The target is a SLAP domain-containing protein from Heyndrickxia sporothermodurans.

Target sequence: MLFSKNKQLRSERAFVLEEKERDFNEDELVDTELSILPNWTDSIEQEYVLRFLNNENEPMKQNKISLSGIEINEDEDGGIIVTAFVRSSLKKAVTLESLPIILIGPEGERLASKVFDLSELGEIPPRTSRPWHFFFSPFDIYSSSIPKNGWRLAFEIQKNNR

Starting nanobody, numbered sequentially along the chain: DVQLVESGGGLVQPGGSLRLSCAASGRTSSIAYMGWFRQAPGKEREFVVAISDDGSTKDAVSLEGRFTISRDNAKNTVYLQINSLRPEDTAVYYCASEVFYWSGPRVYRSLFDYWGQGTLVTVSS

Folding the sequences together gives this model.
């Protein structure tokens, strides 16, 4: 499953940025370290693959949350399983609860939509990437076919006024 | 939940400049991007430029840098500076906003849920 993702198109861009360790400054992009919940993986091989994939992620702007896609699969009952890193460059650990997520296709078409309760993700440490499975049931899906390339997750976050 | 009001359109000469404004009100704390689209007569609405809540910008490559977006966070207002105006810039300019974040450089028109009424820019001699 994790081995089927085509990484060529994304990998080439990611390799440009990791050559230098940088002195601190306020506009510095930050890397995120892999953080896997206990028992989330079935094998040391899966963990190794996730580490490799996380190392290809581009550095983030500070004080952000992002979703970086890993793979997409259809299940036998017509659902869609999207695997992605939940990345945080926040300064403190964060717990996500309600997160509206849409799956978009290569031309921006909305393919599926669901509000996820991510409390099971636990506290996400600062500057980490945590893999997760996002299930869209057939009820959440608008499209009869799901592209294998060019898809992305998009999400909404309510920002604090402080 | 978000209301957008454009202003600043009008008649200008080729080579001139114009500054458009878009004021946002309502549930502005959820806005991830604000931006500008335009629609020339008989054409589809096309992306011009957008700015995120952190100040980073995305622009249409074909516009050759003549369009500059800026933001006044205190007023929840974005501005579009249009320089070196050409007759082909004649269009209705729409302000739009969206609440979704995504990675990568592409702008997806379908994610912009909130739109202003538009302001007409006419470039003629």
């Amino acid at each position: 499953m994790l081995f089927s993702k085509n990484k060529q198109l994304r990998s080439e861009r990611a390799f440009v940025l990791e050559e230098k360790e940088r002195d601190f400054n306020e506009d510095e992009l930050v890397d995120t370290e892999l953080s896997i919940l206990p028992n989330w993986t079935d094998s040391i091989e899966q963990e190794y693959v996730l580490r490799f994939l996380n190392n290809e992620n581009e550095p983030m702007k500070q004080n952000k949350i992002s979703l970086s896609g890993i793979e997409i699969n259809e299940d036998e009952d017509g659902g869609i399983i999207v695997t992605a890193f939940v990345r945080s460059s926040l300064k403190k650990a964060v717990t996500l609860e309600s997160l509206p997520i849409i799956l978009i296709g290569p031309e921006g078409e909305r393919l599926a939509s669901k509000v996820f309760d991510l409390s099971e993700l636990g506290e996400i440490p600062p500057r980490t990437s945590r893999p997760w499975h996002f299930f869209f049931s057939p009820f959440d899906i608008y499209s009869s076919s799901i592209p294998k390339n060019g898809w992305r997750l998009a999400f909404e976050i309510q920002k604090n006024n402080r | 939940d978000v209301q957008l009001v454009e202003s600043g359109g009008g008649l200008v000469q080729p080579g001139g400049s114009l500054r458009l404004s878009c004021a946002a009100s309502g549930r502005t704390s959820s806005i991830a991007y604000m931006g500008w689209f335009r629609q020339a007569p008989g054409k589809e609405r096309e992306f011009v430029v957008a700015i995120s809540d952190d100040g980073s910008t995305k622009d249409a490559v074909s516009l050759e840098g003549r369009f500059t977006i800026s933001r006044d966070n205190a007023k929840n207002t974005v501005y579009l500076q249009i320089n070196s105006l050409r007759p082909e810039d004649t269009a209705v300019y729409y302000c739009a906003s969206e609440v979704f974040y995504w990675s990568g450089p592409r702008v997806y028109r379908s994610l912009f849920d909130y739109w202003g009424q538009g302001t007409l820019v006419t470039v003629s001699s």

All structures here are computed, and each replacement's effect is judged from a predicted interface rather than measured.

## Position 29

What does Ser29Phe do in the binder's CDR1? It scores below the starting design. Ser29 only grazes the target's Lys159, and with phenylalanine the complex cannot be modelled reliably. So faint a contact does not explain the loss.

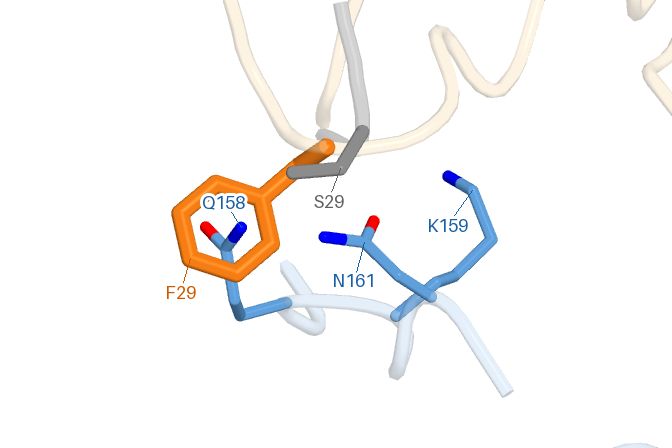
Ser29Phe on the earlier pose, with the old side chain gray, the new one orange, and target Gln158, Lys159 and Asn161 blue. Here and below, any dashes link polar atoms that lie close in one sampled model; the text goes by what most predictions agree on, which may be fewer bonds.

## Position 54

How does Asp54Ser fare in CDR2? It is predicted to destabilize the complex. Asp54 forms salt bridges with the target's Lys61 and Lys64, and the variant has no dependable pose. Serine can hydrogen-bond, but these lysines probably favor a negative charge.

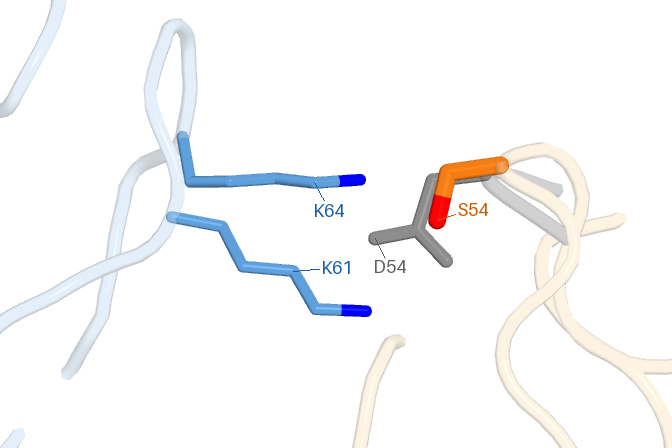
Asp54Ser on the earlier pose, with target Lys61 and Lys64.

## Positions 30, 56 and 99

What follows from Ser30Thr+Ser56Gly+Val99Thr? Affinity is expected to fall, and the starting design remains the running best. Ser30 brushes the target's Glu156 and Gln158, Ser56 brushes its Lys61, and Val99 in CDR3 packs against its Glu156. The variant's placement is uncertain, and no single replacement can be blamed.

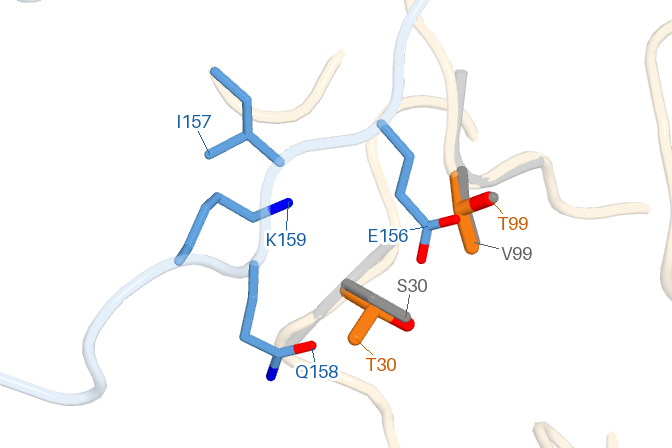
Val99Thr and Ser30Thr on the earlier pose, with target Glu156, Ile157, Gln158 and Lys159.

## Position 99

What about Val99Arg? It is predicted to stabilize the complex and becomes the running best. Arginine keeps valine's packing against the target's Glu156 and adds a salt bridge to it. That attraction apparently outweighs the like charge of the target's nearby Arg110.

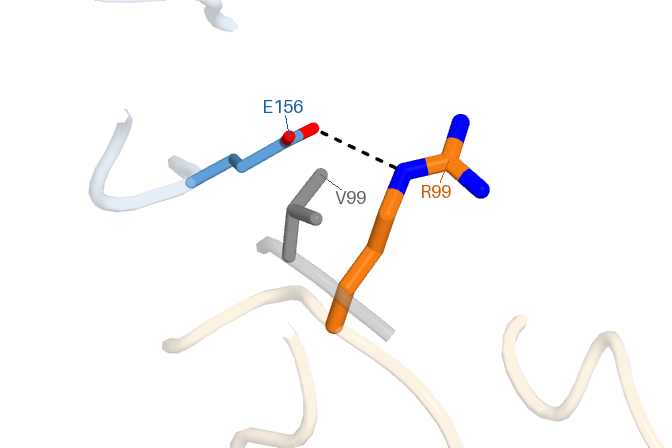
Val99Arg with target Glu156.

## Position 99 again

How does Arg99Ala compare? It scores far below the running best. No reliable pose emerges, and alanine has neither the charge to pair with the target's Glu156 nor much surface to pack against it. Both losses may matter.

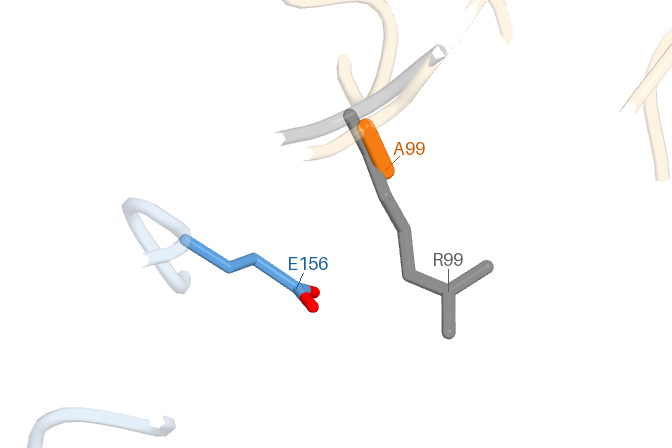
Arg99Ala on the earlier pose, with target Glu156.

## Positions 57, 103 and 104

What is the effect of Thr57Val+Ser103Gly+Gly104Asp? The combination is predicted to be very damaging. In the running best, Thr57 and Gly104 make no lasting contact, and Ser103 only skims the target's Leu67 and Arg152. The variant cannot be placed with confidence. Moving a glycine might alter the shape of CDR3, but the contacts offer no explanation.

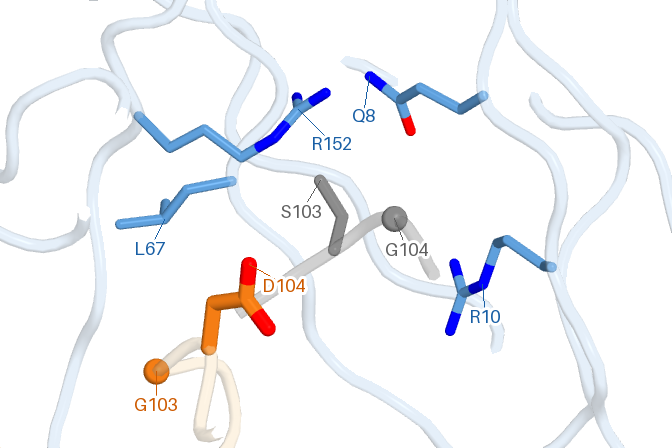
Gly104Asp and Ser103Gly on the earlier pose, with target Gln8, Arg10, Leu67 and Arg152.

## Position 104

What happens with Gly104Trp in CDR3? It is expected to reduce affinity sharply. Glycine has no consistent target contact, yet tryptophan leaves the pose unresolved. Glycine can adopt backbone angles that strain other residues, so its role may be to let the loop turn.

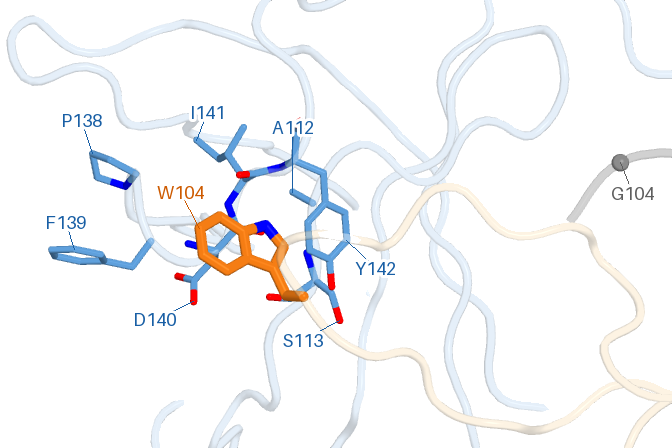
Gly104Trp on the earlier pose, with target Ala112, Ser113 and Pro138 through Tyr142.

## Position 104 again

And Gly104Tyr? It too scores far below the running best, again without a trustworthy pose. Every replacement tried here accompanies a large loss, which suggests a need for glycine's flexibility or small size.

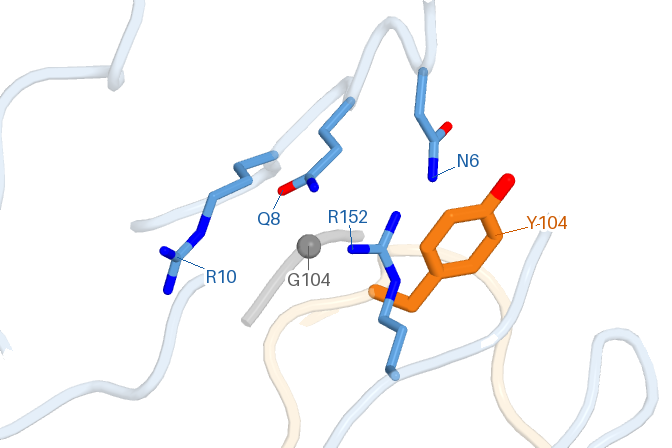
Gly104Tyr on the earlier pose, with target Asn6, Gln8, Arg10 and Arg152.

## Position 102

How does Trp102Val affect the complex? It is predicted to be advantageous and joins Arg99 in the running best. Tryptophan packs against the target's Ala154, whereas valine packs against both Ala154 and Arg152. The pose shifts, and the binder's Leu111 stops packing against the target's Arg110. A compact side chain may let CDR3 settle better along this strand.

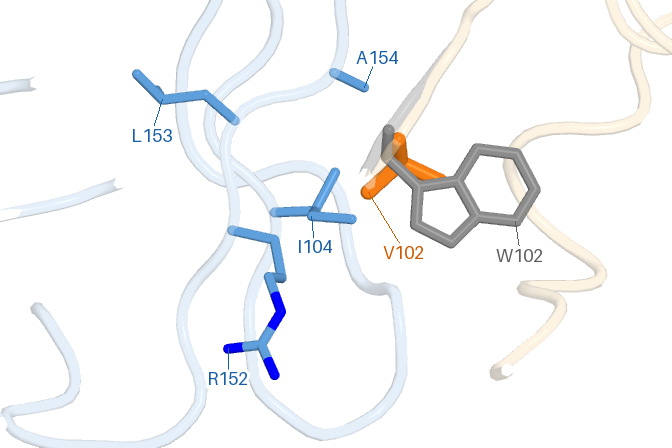
Trp102Val with target Ile104, Arg152, Leu153 and Ala154.

## Positions 54, 101 and 111

Where does Asp54Leu+Tyr101Ile+Leu111Phe land? It scores far below the running best. Asp54 pairs with the target's Lys64, Tyr101 packs against its Phe155 and shares a backbone hydrogen bond with it, and Leu111 rests on its Ile104. The variant, which has no reliable pose, removes a charge and reshapes both packing residues, so the causes cannot be separated.

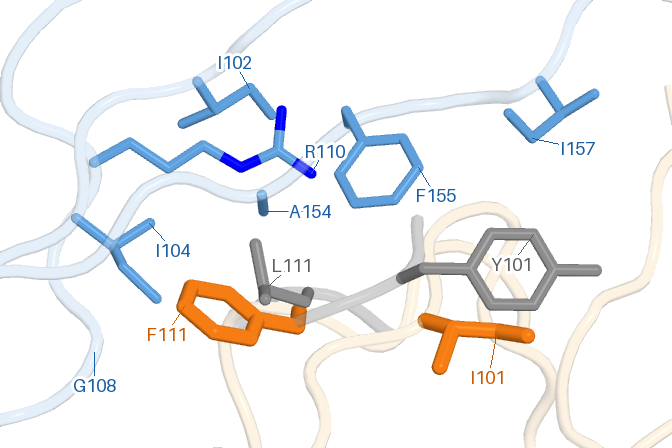
Tyr101Ile and Leu111Phe on the earlier pose, with target residues including Ile102, Ile104, Ala154 and Phe155.

## Position 100

What does Phe100Met do in CDR3? It is predicted to destabilize the complex severely. Phe100 lies against the target's Ile102, Ala154, Phe155 and Glu156, while the methionine variant finds no convincing placement. Methionine is also hydrophobic, so the broad, rigid ring is probably what suits this patch.

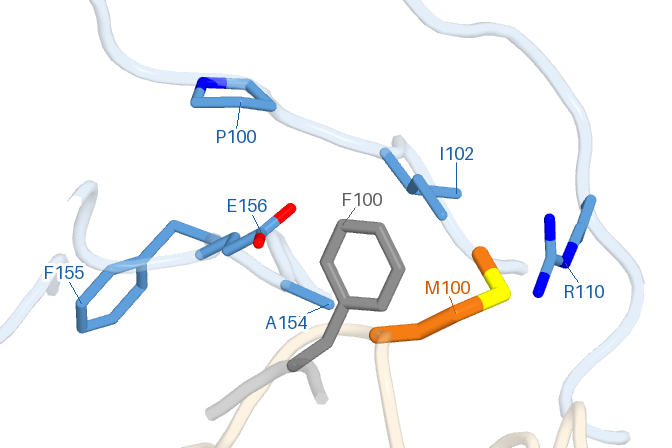
Phe100Met on the earlier pose, with target Pro100, Ile102, Arg110, Ala154, Phe155 and Glu156.

## Positions 27, 30 and 111

How does Arg27Tyr+Ser30Arg+Leu111Arg fare? A large drop in affinity is expected. Arg27 and Ser30 only graze the target's Arg162 and Glu156, respectively, while Leu111 packs against its Ile104. The new pose is undetermined. Arginine at 111 would bring positive charge to a hydrophobic patch near the target's Arg110, a plausible cause that is not tested alone.

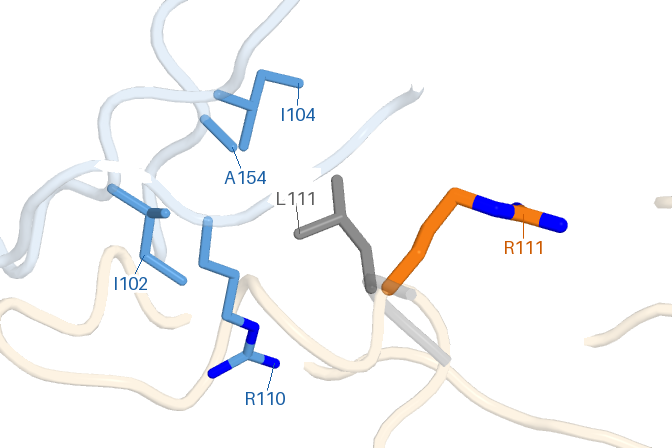
Leu111Arg on the earlier pose, with target Ile102, Ile104, Arg110 and Ala154.

## Position 56

What comes of Ser56Glu in CDR2? It is expected to enhance affinity and is carried forward. Serine hydrogen-bonds to the target's Lys61, which glutamate only brushes, so the direct contact does not explain the gain. Extra negative charge near the lysine may help. Elsewhere, the backbone of the binder's Ile31 gains a hydrogen bond to the target's Lys159, and the binder's Phe100 and Leu111 gain packing against the target's Pro100 and Ile102, respectively.

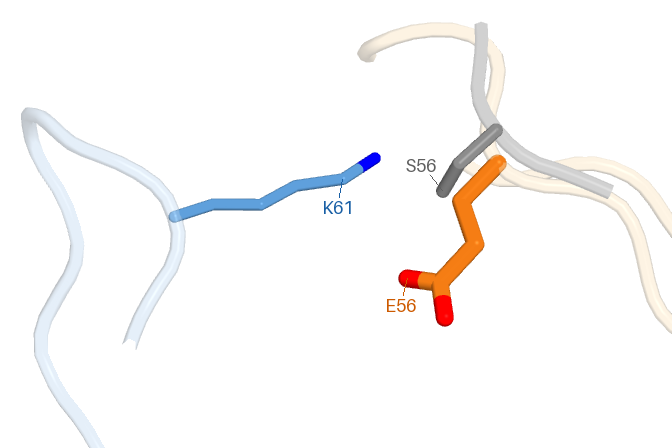
Ser56Glu with target Lys61.

## Positions 29, 98 and 103

What about Ser29Phe+Glu98Ser+Ser103Pro? It scores above the running best, and all three replacements are kept. Position 29 still grazes the target's Lys159, and position 98 still has no lasting contact. Where Ser103 skims the target's Leu67 and Arg152, proline packs against its Phe155 and may stiffen CDR3. The binder's Asp53 switches its salt bridge from Lys159 to Lys64, Ile31 loses its hydrogen bond to Lys159, and Arg99 loses its packing against Glu156.

Proline is a plausible contributor, particularly as Ser29Phe alone scores below the starting design, but none of the three is isolated in this background.

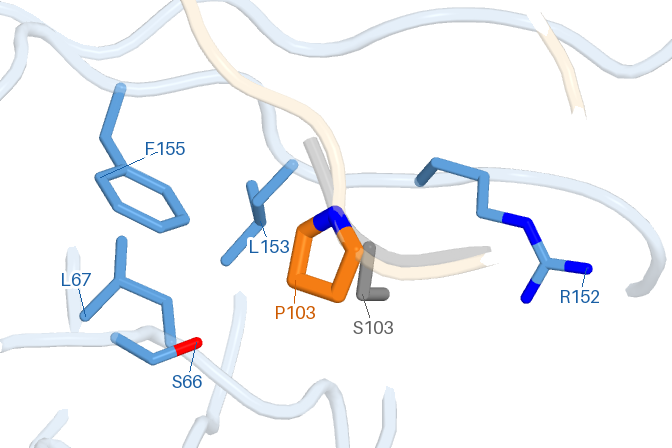
Ser103Pro with target Ser66, Leu67, Arg152, Leu153 and Phe155.

## Positions 31, 54 and 110

What is the result of Ile31Val+Asp54Asn+Ser110Gly? It is predicted to destabilize the complex. Valine loses Ile31's faint touch on the target's Ile157. Asparagine gives up Asp54's salt bridge to Lys61 and its packing against Lys61 and Lys64. Glycine, like Ser110, hydrogen-bonds to the target's Gly108 and Arg110, now entirely through its own backbone.

The binder's Tyr108 gains contact with Arg152 and Arg99 regains packing against Glu156, but Asp53 loses its salt bridge and Leu111 leaves Ile102 and Ala154. The missing charge is a likely factor, consistent with Asp54Ser, though the replacements act together.

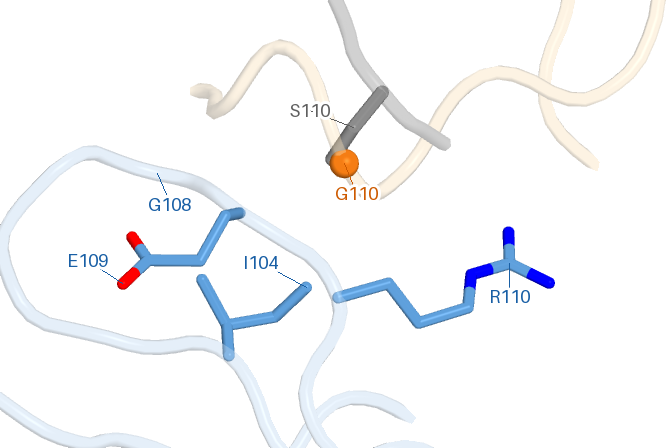
Ser110Gly with target Ile104, Gly108, Glu109 and Arg110.

## Positions 28, 56 and 111

How does Thr28Tyr+Glu56Tyr+Leu111Met compare? It is predicted to be highly damaging. In the running best, Thr28 grazes the target's Lys159, Glu56 now forms a salt bridge with its Lys61, and Leu111 packs against its Ile102, Ile104 and Ala154. The variant adopts a different pose, in which neither tyrosine holds a contact and methionine lies against the target's Phe135. Losing either the charge pair or leucine's fit could contribute.

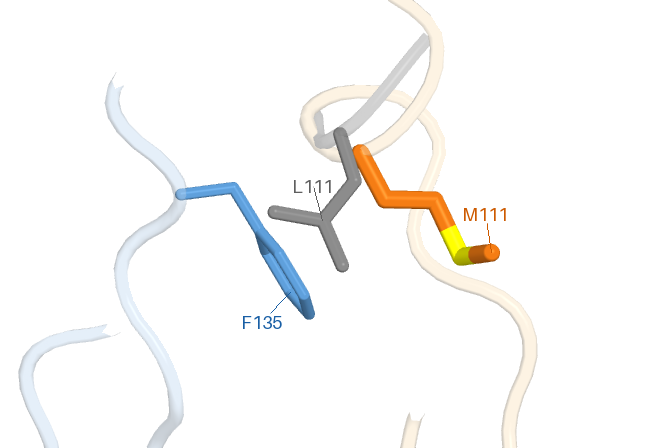
Leu111Met with target Phe135, the old binder laid onto the new pose.

## Position 102 again

What does Val102Phe do? It scores below the running best. Phenylalanine keeps valine's packing against the target's Ala154 but loses Arg152. As the pose shifts, the binder's Pro103 moves from Phe155 to Arg152, Phe100 leaves the target's Pro100, and Asp53 loses its salt bridge, although Arg99 packs against Glu156 again. With valine ahead of both tryptophan and phenylalanine, a large ring seems to fit poorly here.

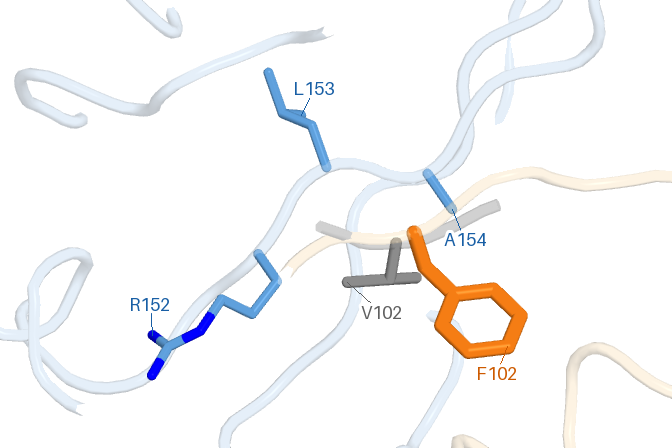
Val102Phe with target Arg152, Leu153 and Ala154.

## What the target favors

The best design overall carries Ser29Phe+Ser56Glu+Glu98Ser+Val99Arg+Trp102Val+Ser103Pro. It scores far above the starting design, and its interface is predicted with confidence.

Final sequence: DVQLVESGGGLVQPGGSLRLSCAASGRTFSIAYMGWFRQAPGKEREFVVAISDDGETKDAVSLEGRFTISRDNAKNTVYLQINSLRPEDTAVYYCASSRFYVPGPRVYRSLFDYWGQGTLVTVSS

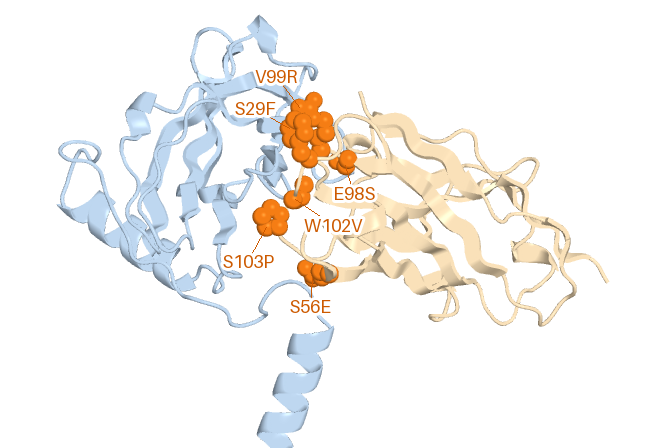
The final complex, with the target pale blue, the binder pale orange and the side chains that differ from the start as orange spheres.

The predictions favor a CDR3 fitted closely to the target's strands around Ile102, Ile104 and Arg152 through Glu156. On the binder, that means an aromatic ring at 100, compact valine at 102 and a positive side chain at 99 to pair with Glu156. Tyr101 and Pro103 pack against the target's Phe155, and Leu111 covers its Ile102, Ile104 and Ala154, though none of these is tested alone. Around this core, the binder's Arg106, Tyr108, Ser110 and Asp113 hold the target loop from Pro106 to Arg110.

In CDR2, the predictions favor acidic side chains, with Asp53, Asp54 and Glu56 facing the target's Lys61 and Lys64. They disfavor neutralizing position 54, shrinking 99 to alanine, replacing the ring at 100 with methionine, and putting aromatic bulk at 102 or 104. Glycine remains the preferred choice at 104, even without a steady contact of its own.